The target was a bacterial PIN domain-containing protein.

Target sequence: MNYLLDTHAFIWLNGSPSRLSPRVTALCSDPAHTLWLSLVSVWEMQIKLRLGKLRLPAPLPTIISSQQTTNRIQLLSIELPHILMLDLLPDHHKDPFDRLLITQAQRESFILITNDPLIARYSVAVLW

Starting minibinder, 88 residues: QDEEDEVYVNLNDEEEFIQFIYPTIRAMREAGELVESGRRLRRAIRRLYRRIKRSGRRLTLKELRRLFRAFLRRYARRAARRARRRRQ

Structure prediction before any mutation:
């Protein structure tokens, strides 16, 4: 199965894995599953780090490289259909990063790992 | 346990539904299992959505993916039969 991490799920997987649900922890350790991190989330983290709104235990490039090795996380590029599909999303959620993660999960048929109840209102598979 | 059996998808918007079934359509086209596309297929998908909504059933991801494949295969068989009749 293919799972797309939301930004906070990735941050917790890296530095605070006890904040993940038992279900999410189990699927992250199962080699039958593929974990994806979107470049949308990388962009969001870069912004928050520069603004001082996020602290990480190591530089972001080091964390990403480590997670690609440790958890075999795959990077998901932003494609034109992901962006154009934003026009079709209802206005339940206003965060542009989360909205783009939703369209990516819809387009790629990924299950989105998130505990955000606003995201669950969309036609997207969510898991926590 | 299969995670698809425990994940439900909210189906409150018809246009999101069309986007949600699209990866199955794409996969079937790439496999050569579905050749017809366009307005007729879109109308059939909209009828499927309305049927699901009228039923009031909450469907798991596994149930939805199974339903999509079954629906699209049936659609493809009818489309192929229509094409054969036109050549006769």
């Amino acid at each position: 199965m293919n799972y797309l991490l939301d930004t906070h799920a990735f941050i917790w997987l890296n530095g605070s894995p006890s904040r993940l649900s038992p279900r999410v922890t189990a699927l992250c350790s199962d080699p039958a599953h593929t974990l994806w991190l979107s470049l949308v989330s990388v962009w969001e983290m870069q912004i928050k780090l520069r603004l001082g709104k996020l602290r990480l235990p190591a530089p972001l490039p080091t964390i990403i490289s480590s997670q690609q090795t440790t958890n075999r996380i795959q990077l998901l590029s932003i494609e034109l259909p992901h962006i154009l599909m934003l026009d079709l999303l209802p206005d339940h959620h206003k965060d542009p990063f989360d909205r783009l993660l939703i369209t990516q999960a819809q387009r790629e048929s990924f299950i989105l790992i998130t505990n955000d109840p606003l995201i669950a209102r969309y036609s997207v598979a969510v898991l926590w | 346990q299969d995670e698809e059996d425990e994940v439900y998808v909210n189906l409150n918007d018809e246009e999101e539904f069309i986007q949600f079934i699209y990866p199955t359509i794409r996969a079937m086209r790439e496999a050569g299992e579905l050749v017809e596309s366009g307005r007729r297929l879109r109308r059939a998908i909209r009828r499927l959505y309305r049927r699901i909504k009228r039923s009031g059933r909450r469907l798991t991801l596994k149930e939805l993916r199974r339903l999509f494949r079954a629906f699209l295969r049936r659609y493809a068989r009818r489309a192929a039969r229509r094409a054969r009749r036109r050549r006769q």

Nothing was tested at the bench, so all structures and binding effects described here are computed predictions.

E16D on the binder sent predicted binding sharply up from the starting design, which had no reliable placement on the target. D16, in the binder's first helix, lay against target P90 and S123 and hydrogen-bonded to Q106 and to both the side chain and backbone of S123. Aspartate is one methylene shorter than glutamate, so the gain probably reflected reach and geometry rather than charge. This variant became the baseline, the best design so far and the one receiving further substitutions.

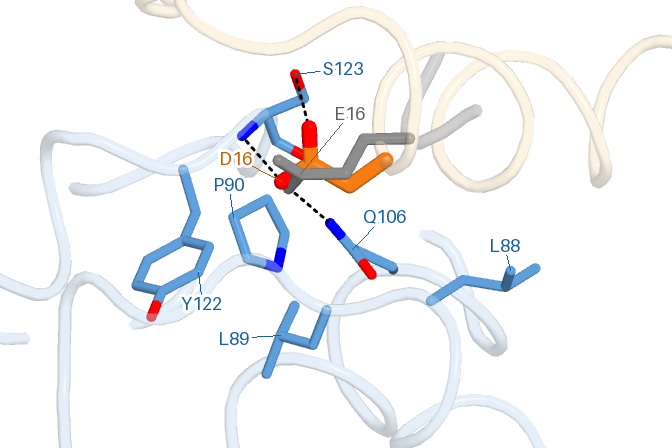
E16D near target L88, P90, Q106 and S123, with the old side chain gray, the new one orange and target residues blue. In every panel, a dashed line is a polar contact in that particular model; the text follows the consensus of the predictions, so the two can differ.

With N12G/Y22L, the binder's modelled engagement was severely impaired, and no dependable complex emerged. Binder N12, in a loop, had hydrogen-bonded to the backbone of target R121, while Y22 in the first helix had rested against R107. Glycine has no side chain to offer and leucine lacks a flat aromatic face, so either substitution could have been responsible.

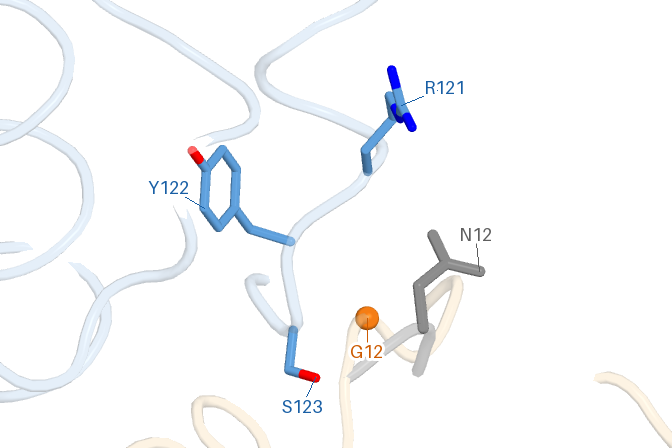
N12G beside target R121, Y122 and S123.

With Q19N, the binder was predicted to bind more avidly. Its Q19, in the first helix, had simply touched target M85 and L88. N19 kept those contacts, added Q106, and hydrogen-bonded to Q106 and the M85 backbone, while binder I18 gained contact with L88. The shorter amide apparently sat at a better distance from these polar partners. Q19N joined E16D in the baseline.

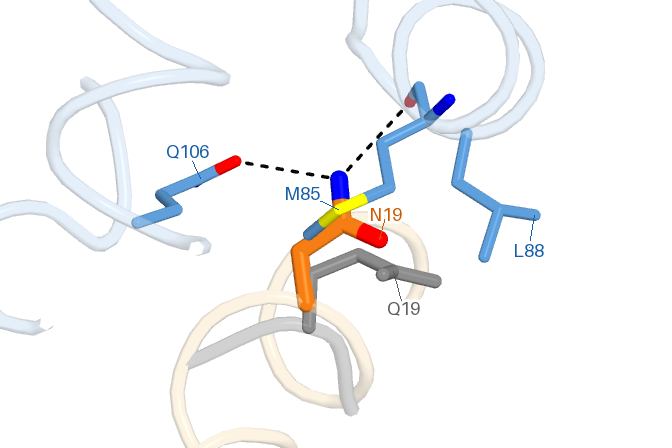
Q19N with target M85, L88 and Q106.

Introduced into that baseline, E3N/D16V produced a large computed loss in binding and left the placement uncertain. Binder E3, in the N-terminal loop, gave up the charge behind its salt bridge with target R23. Valine at 16 could not supply aspartate's side-chain hydrogen bonds to Q106 and S123. Both losses were plausible causes.

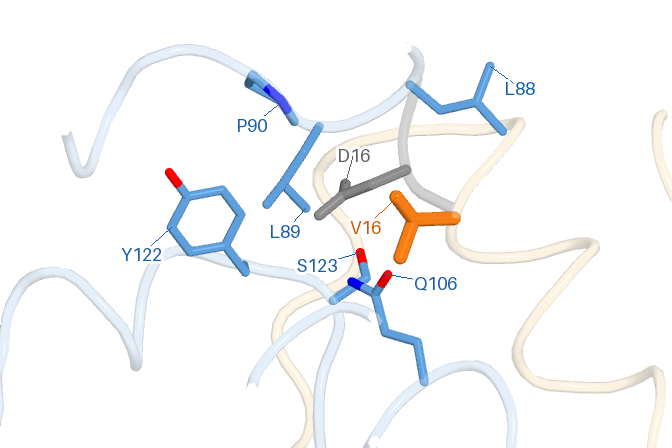
D16V near target L88, P90, Q106 and S123.

D16R alone rendered the binder far less potent in the prediction, with no trustworthy pose. Arginine put a long, positive donor where a short, negative acceptor had met target Q106 and S123. Together with the glutamate and valine results, this suggested a site demanding both small size and hydrogen-bond acceptors.

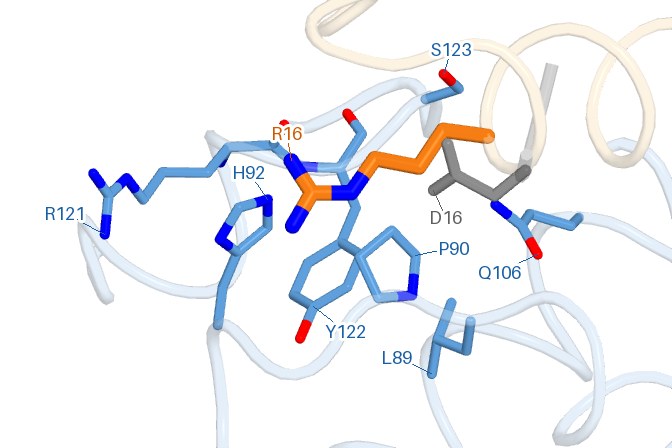
D16R laid onto the earlier design's pose, near target P90, H92, Q106 and S123.

The binder with P23I was expected to bind much less avidly than the baseline and could not be placed with confidence. Its P23 had fitted against target R107 and S109. Proline usually disfavors helices, but here its compact ring, or a bend it imposed on the first helix, may have suited the target surface.

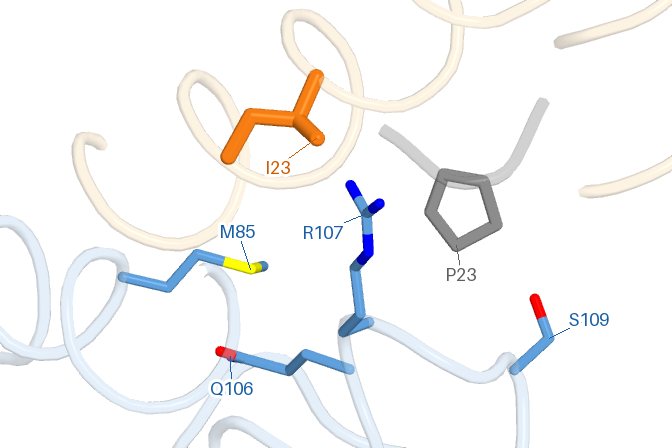
P23I laid onto the earlier design's pose, near target R107 and S109.

V9I on the binder brought predicted binding down. Both valine and isoleucine at this loop position contacted target S123, V124 and A125, so the contacts did not explain the decline. The extra carbon may have crowded an already close fit.

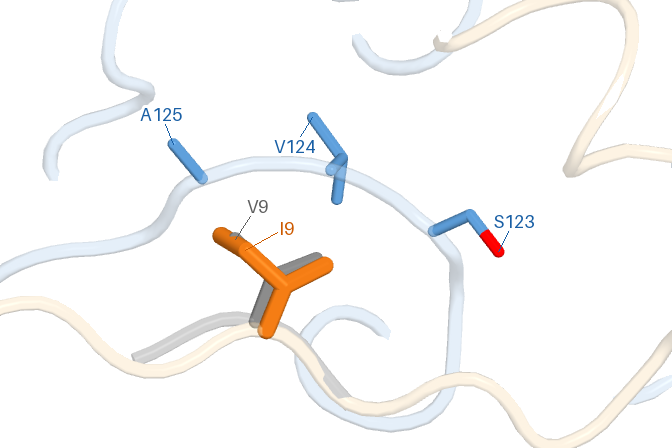
V9I against target S123, V124 and A125.

When the binder took on V9A/E15D, its computed engagement was badly impaired and its position became unclear. Alanine offered less surface to target residues 123 to 125, and aspartate shortened a first-helix side chain that had leaned on target L88. Either might have weakened the packing.

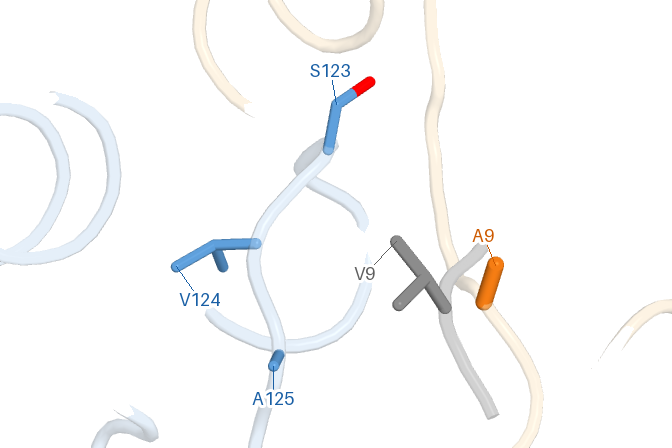
V9A laid onto the earlier design's pose, beside target S123, V124 and A125.

With E6Q/N19L, the binder was modelled as binding far less avidly, without a credible pose. Its loop residue E6 had held target R23 through a salt bridge and a backbone hydrogen bond, and glutamine removed the charge. Leucine resembled N19 in shape but lacked the amide that bonded to target M85 and Q106. The two effects could not be separated.

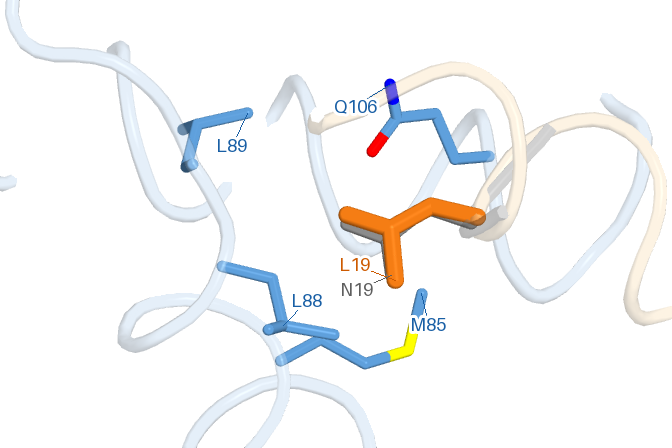
N19L among target M85, L88, L89 and Q106.

F17L produced a large predicted loss in binding, and the complex was no longer well defined. Binder F17, in the first helix, had only grazed target S123, so direct contact hardly explained the result. The ring may instead have supported the binder's own fold.

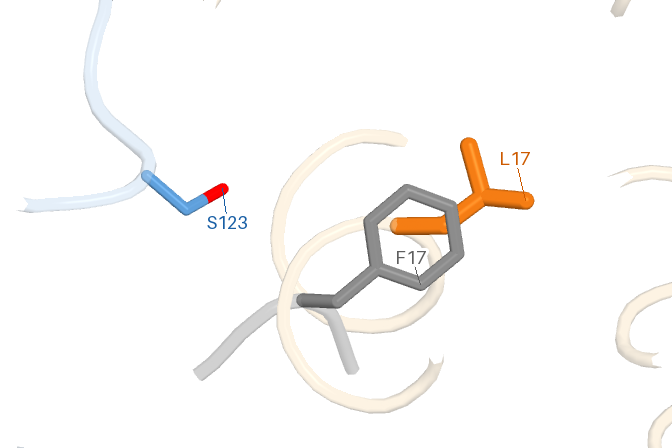
F17L near target S123.

V7R/I25F rendered the binder much less potent in the model and left no convincing placement. Binder V7, in the loop, had rested on target A125, a small nonpolar partner ill suited to arginine. Binder I25, in the first helix, had no consistent target contact, although a larger ring there could have disturbed the fold.

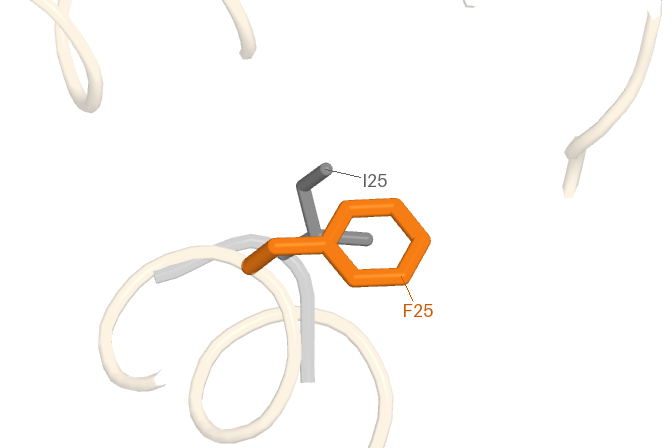
I25F laid onto the earlier design's pose, with no target residue close enough to draw.

The binder with F17M/F20Q was expected to bind far less avidly than the baseline, and its pose was unresolved. Two aromatic rings left the first helix together: F17, at the fringe of target S123, and F20, which had covered S123 and V124. Flexible methionine and polar glutamine presumably reproduced their packing poorly, though their shares of the loss were unknown.

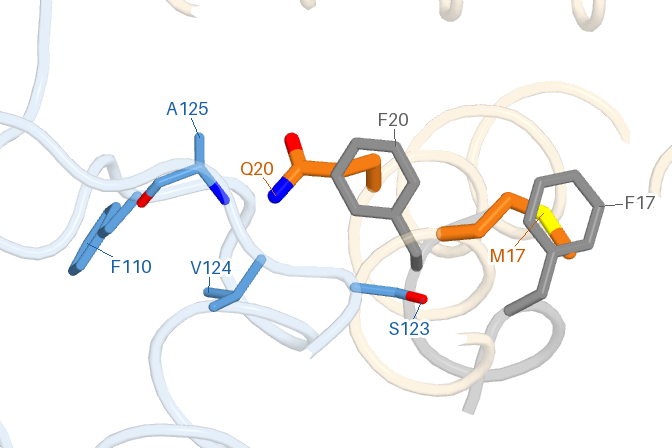
F17M/F20Q laid onto the earlier design's pose, near target F110, S123, V124 and A125.

F20L by itself drove predicted binding steeply down, again without a reliable complex. Leucine preserved hydrophobicity, so the binder probably needed the size or flatness of phenylalanine against target S123 and V124.

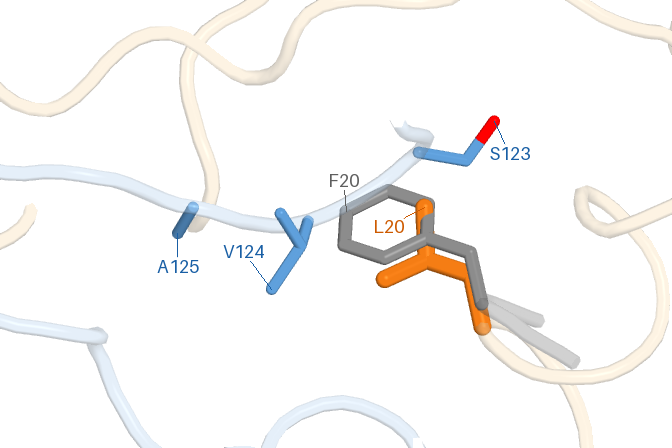
F20L beside target S123, V124 and A125.

With L11A, the binder's modelled engagement was greatly impaired and no clear placement remained. Its loop residue L11 had lain against target S123. Trimming it to a methyl group likely removed packing that steadied the loop on the target.

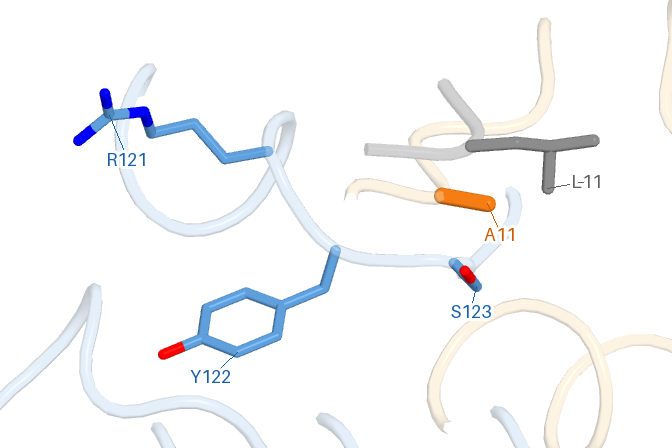
L11A laid onto the earlier design's pose, near target R121, Y122 and S123.

With L61E, the binder was predicted to bind far less avidly and lost its defined pose. L61 reached from the binder's third helix to target I111 and A125. Both are nonpolar, and burying a carboxylate against them would probably have been costly.

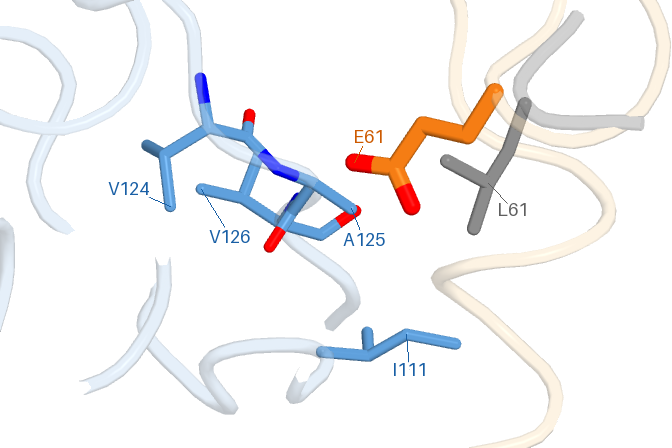
L61E laid onto the earlier design's pose, near target I111, V124, A125 and V126.

L11R produced a large computed loss in binding, with the placement in doubt. Arginine offered length and charge where binder L11 had met target S123. Since alanine had also fared badly, the position seemed to require a sizeable nonpolar side chain.

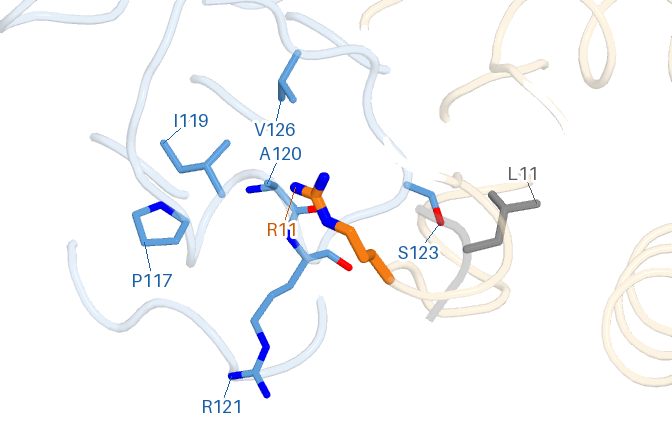
L11R laid onto the earlier design's pose, near target A120, R121, S123 and V126.

V7I/E15S rendered the binder more potent in the prediction. Its V7 had touched only target A125, whereas I7 also reached I111 and L127, extending the hydrophobic contact. S15 retained the contact with target L88 and added a hydrogen bond to its backbone. Elsewhere, binder D16 gained contact with target L89, while binder E6 lost its backbone hydrogen bond to R23. Neither substitution was tested alone, so the credit belonged to the pair, and both entered the baseline.

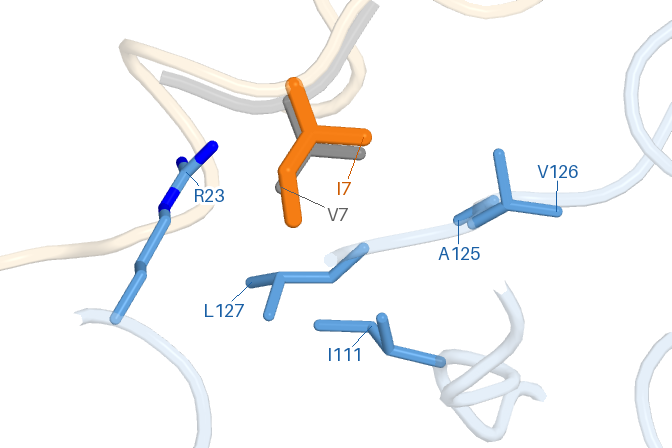
V7I near target I111, A125 and L127.

The binder with V9A/F20L was expected to bind much less avidly than this new baseline and had no dependable pose. Both substitutions shrank side chains facing target S123 and V124. F20L had already been damaging alone, so the result said little about alanine at 9.

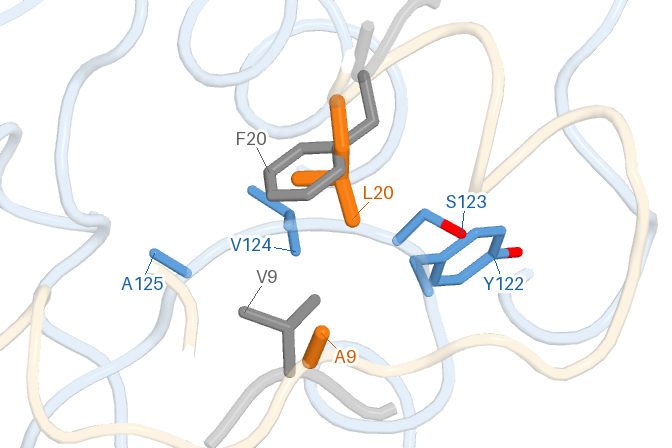
V9A/F20L laid onto the earlier design's pose, beside target Y122, S123, V124 and A125.

N19V on the binder lowered predicted binding. Valine still touched target M85, L88 and Q106, but the hydrogen bonds to Q106 and the M85 backbone disappeared. Binder D16 also lost contact with target L89, and binder I18 with L88. As with glutamine earlier, occupying this site without those bonds appeared to be less effective.

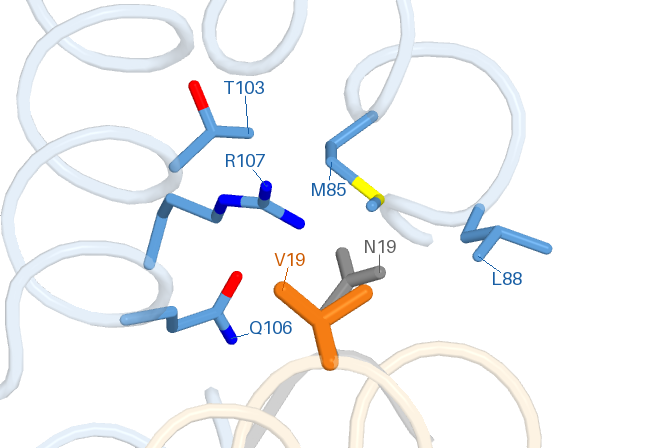
N19V among target M85, L88, Q106 and R107.

The best design overall therefore carried V7I/E15S/E16D/Q19N. It had a confidently modelled interface and was predicted to bind far better than the start.

Final sequence: QDEEDEIYVNLNDESDFINFIYPTIRAMREAGELVESGRRLRRAIRRLYRRIKRSGRRLTLKELRRLFRAFLRRYARRAARRARRRRQ

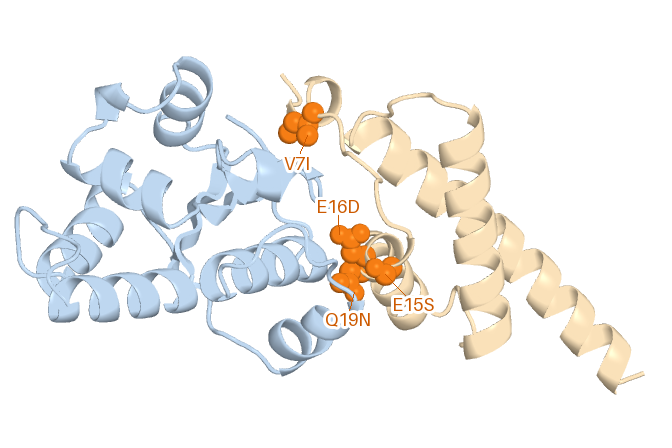
The final complex, with the target pale blue, the binder pale orange and side chains differing from the start shown as orange spheres.

For this target, the predictions favored short polar side chains on the binder's first helix, facing target M85, L88, Q106 and S123. Aspartate at 16 and asparagine at 19 had the clearest support, and serine at 15 helped or was tolerated alongside isoleucine at 7. Beside this polar cluster, the predictions favored closely fitted nonpolar residues over target I111 and the stretch from S123 to L127: isoleucine at 7, valine at 9, leucine at 11 and 61, and phenylalanine at 20. They also favored keeping binder F17, perhaps for the fold, and binder P23 against target R107 and S109.

Binder E3 and E6 paired with target R23, N12 bonded to the target's R121 backbone, and Y22 met target R107, but each was changed only in a double variant, so its individual importance remained uncertain. The changes to avoid, according to the predictions, were longer or nonpolar side chains at 16 and 19, charges at 11 and 61, alanine at 11, extra bulk at 9, and loss of the rings at 17, 20 and 23.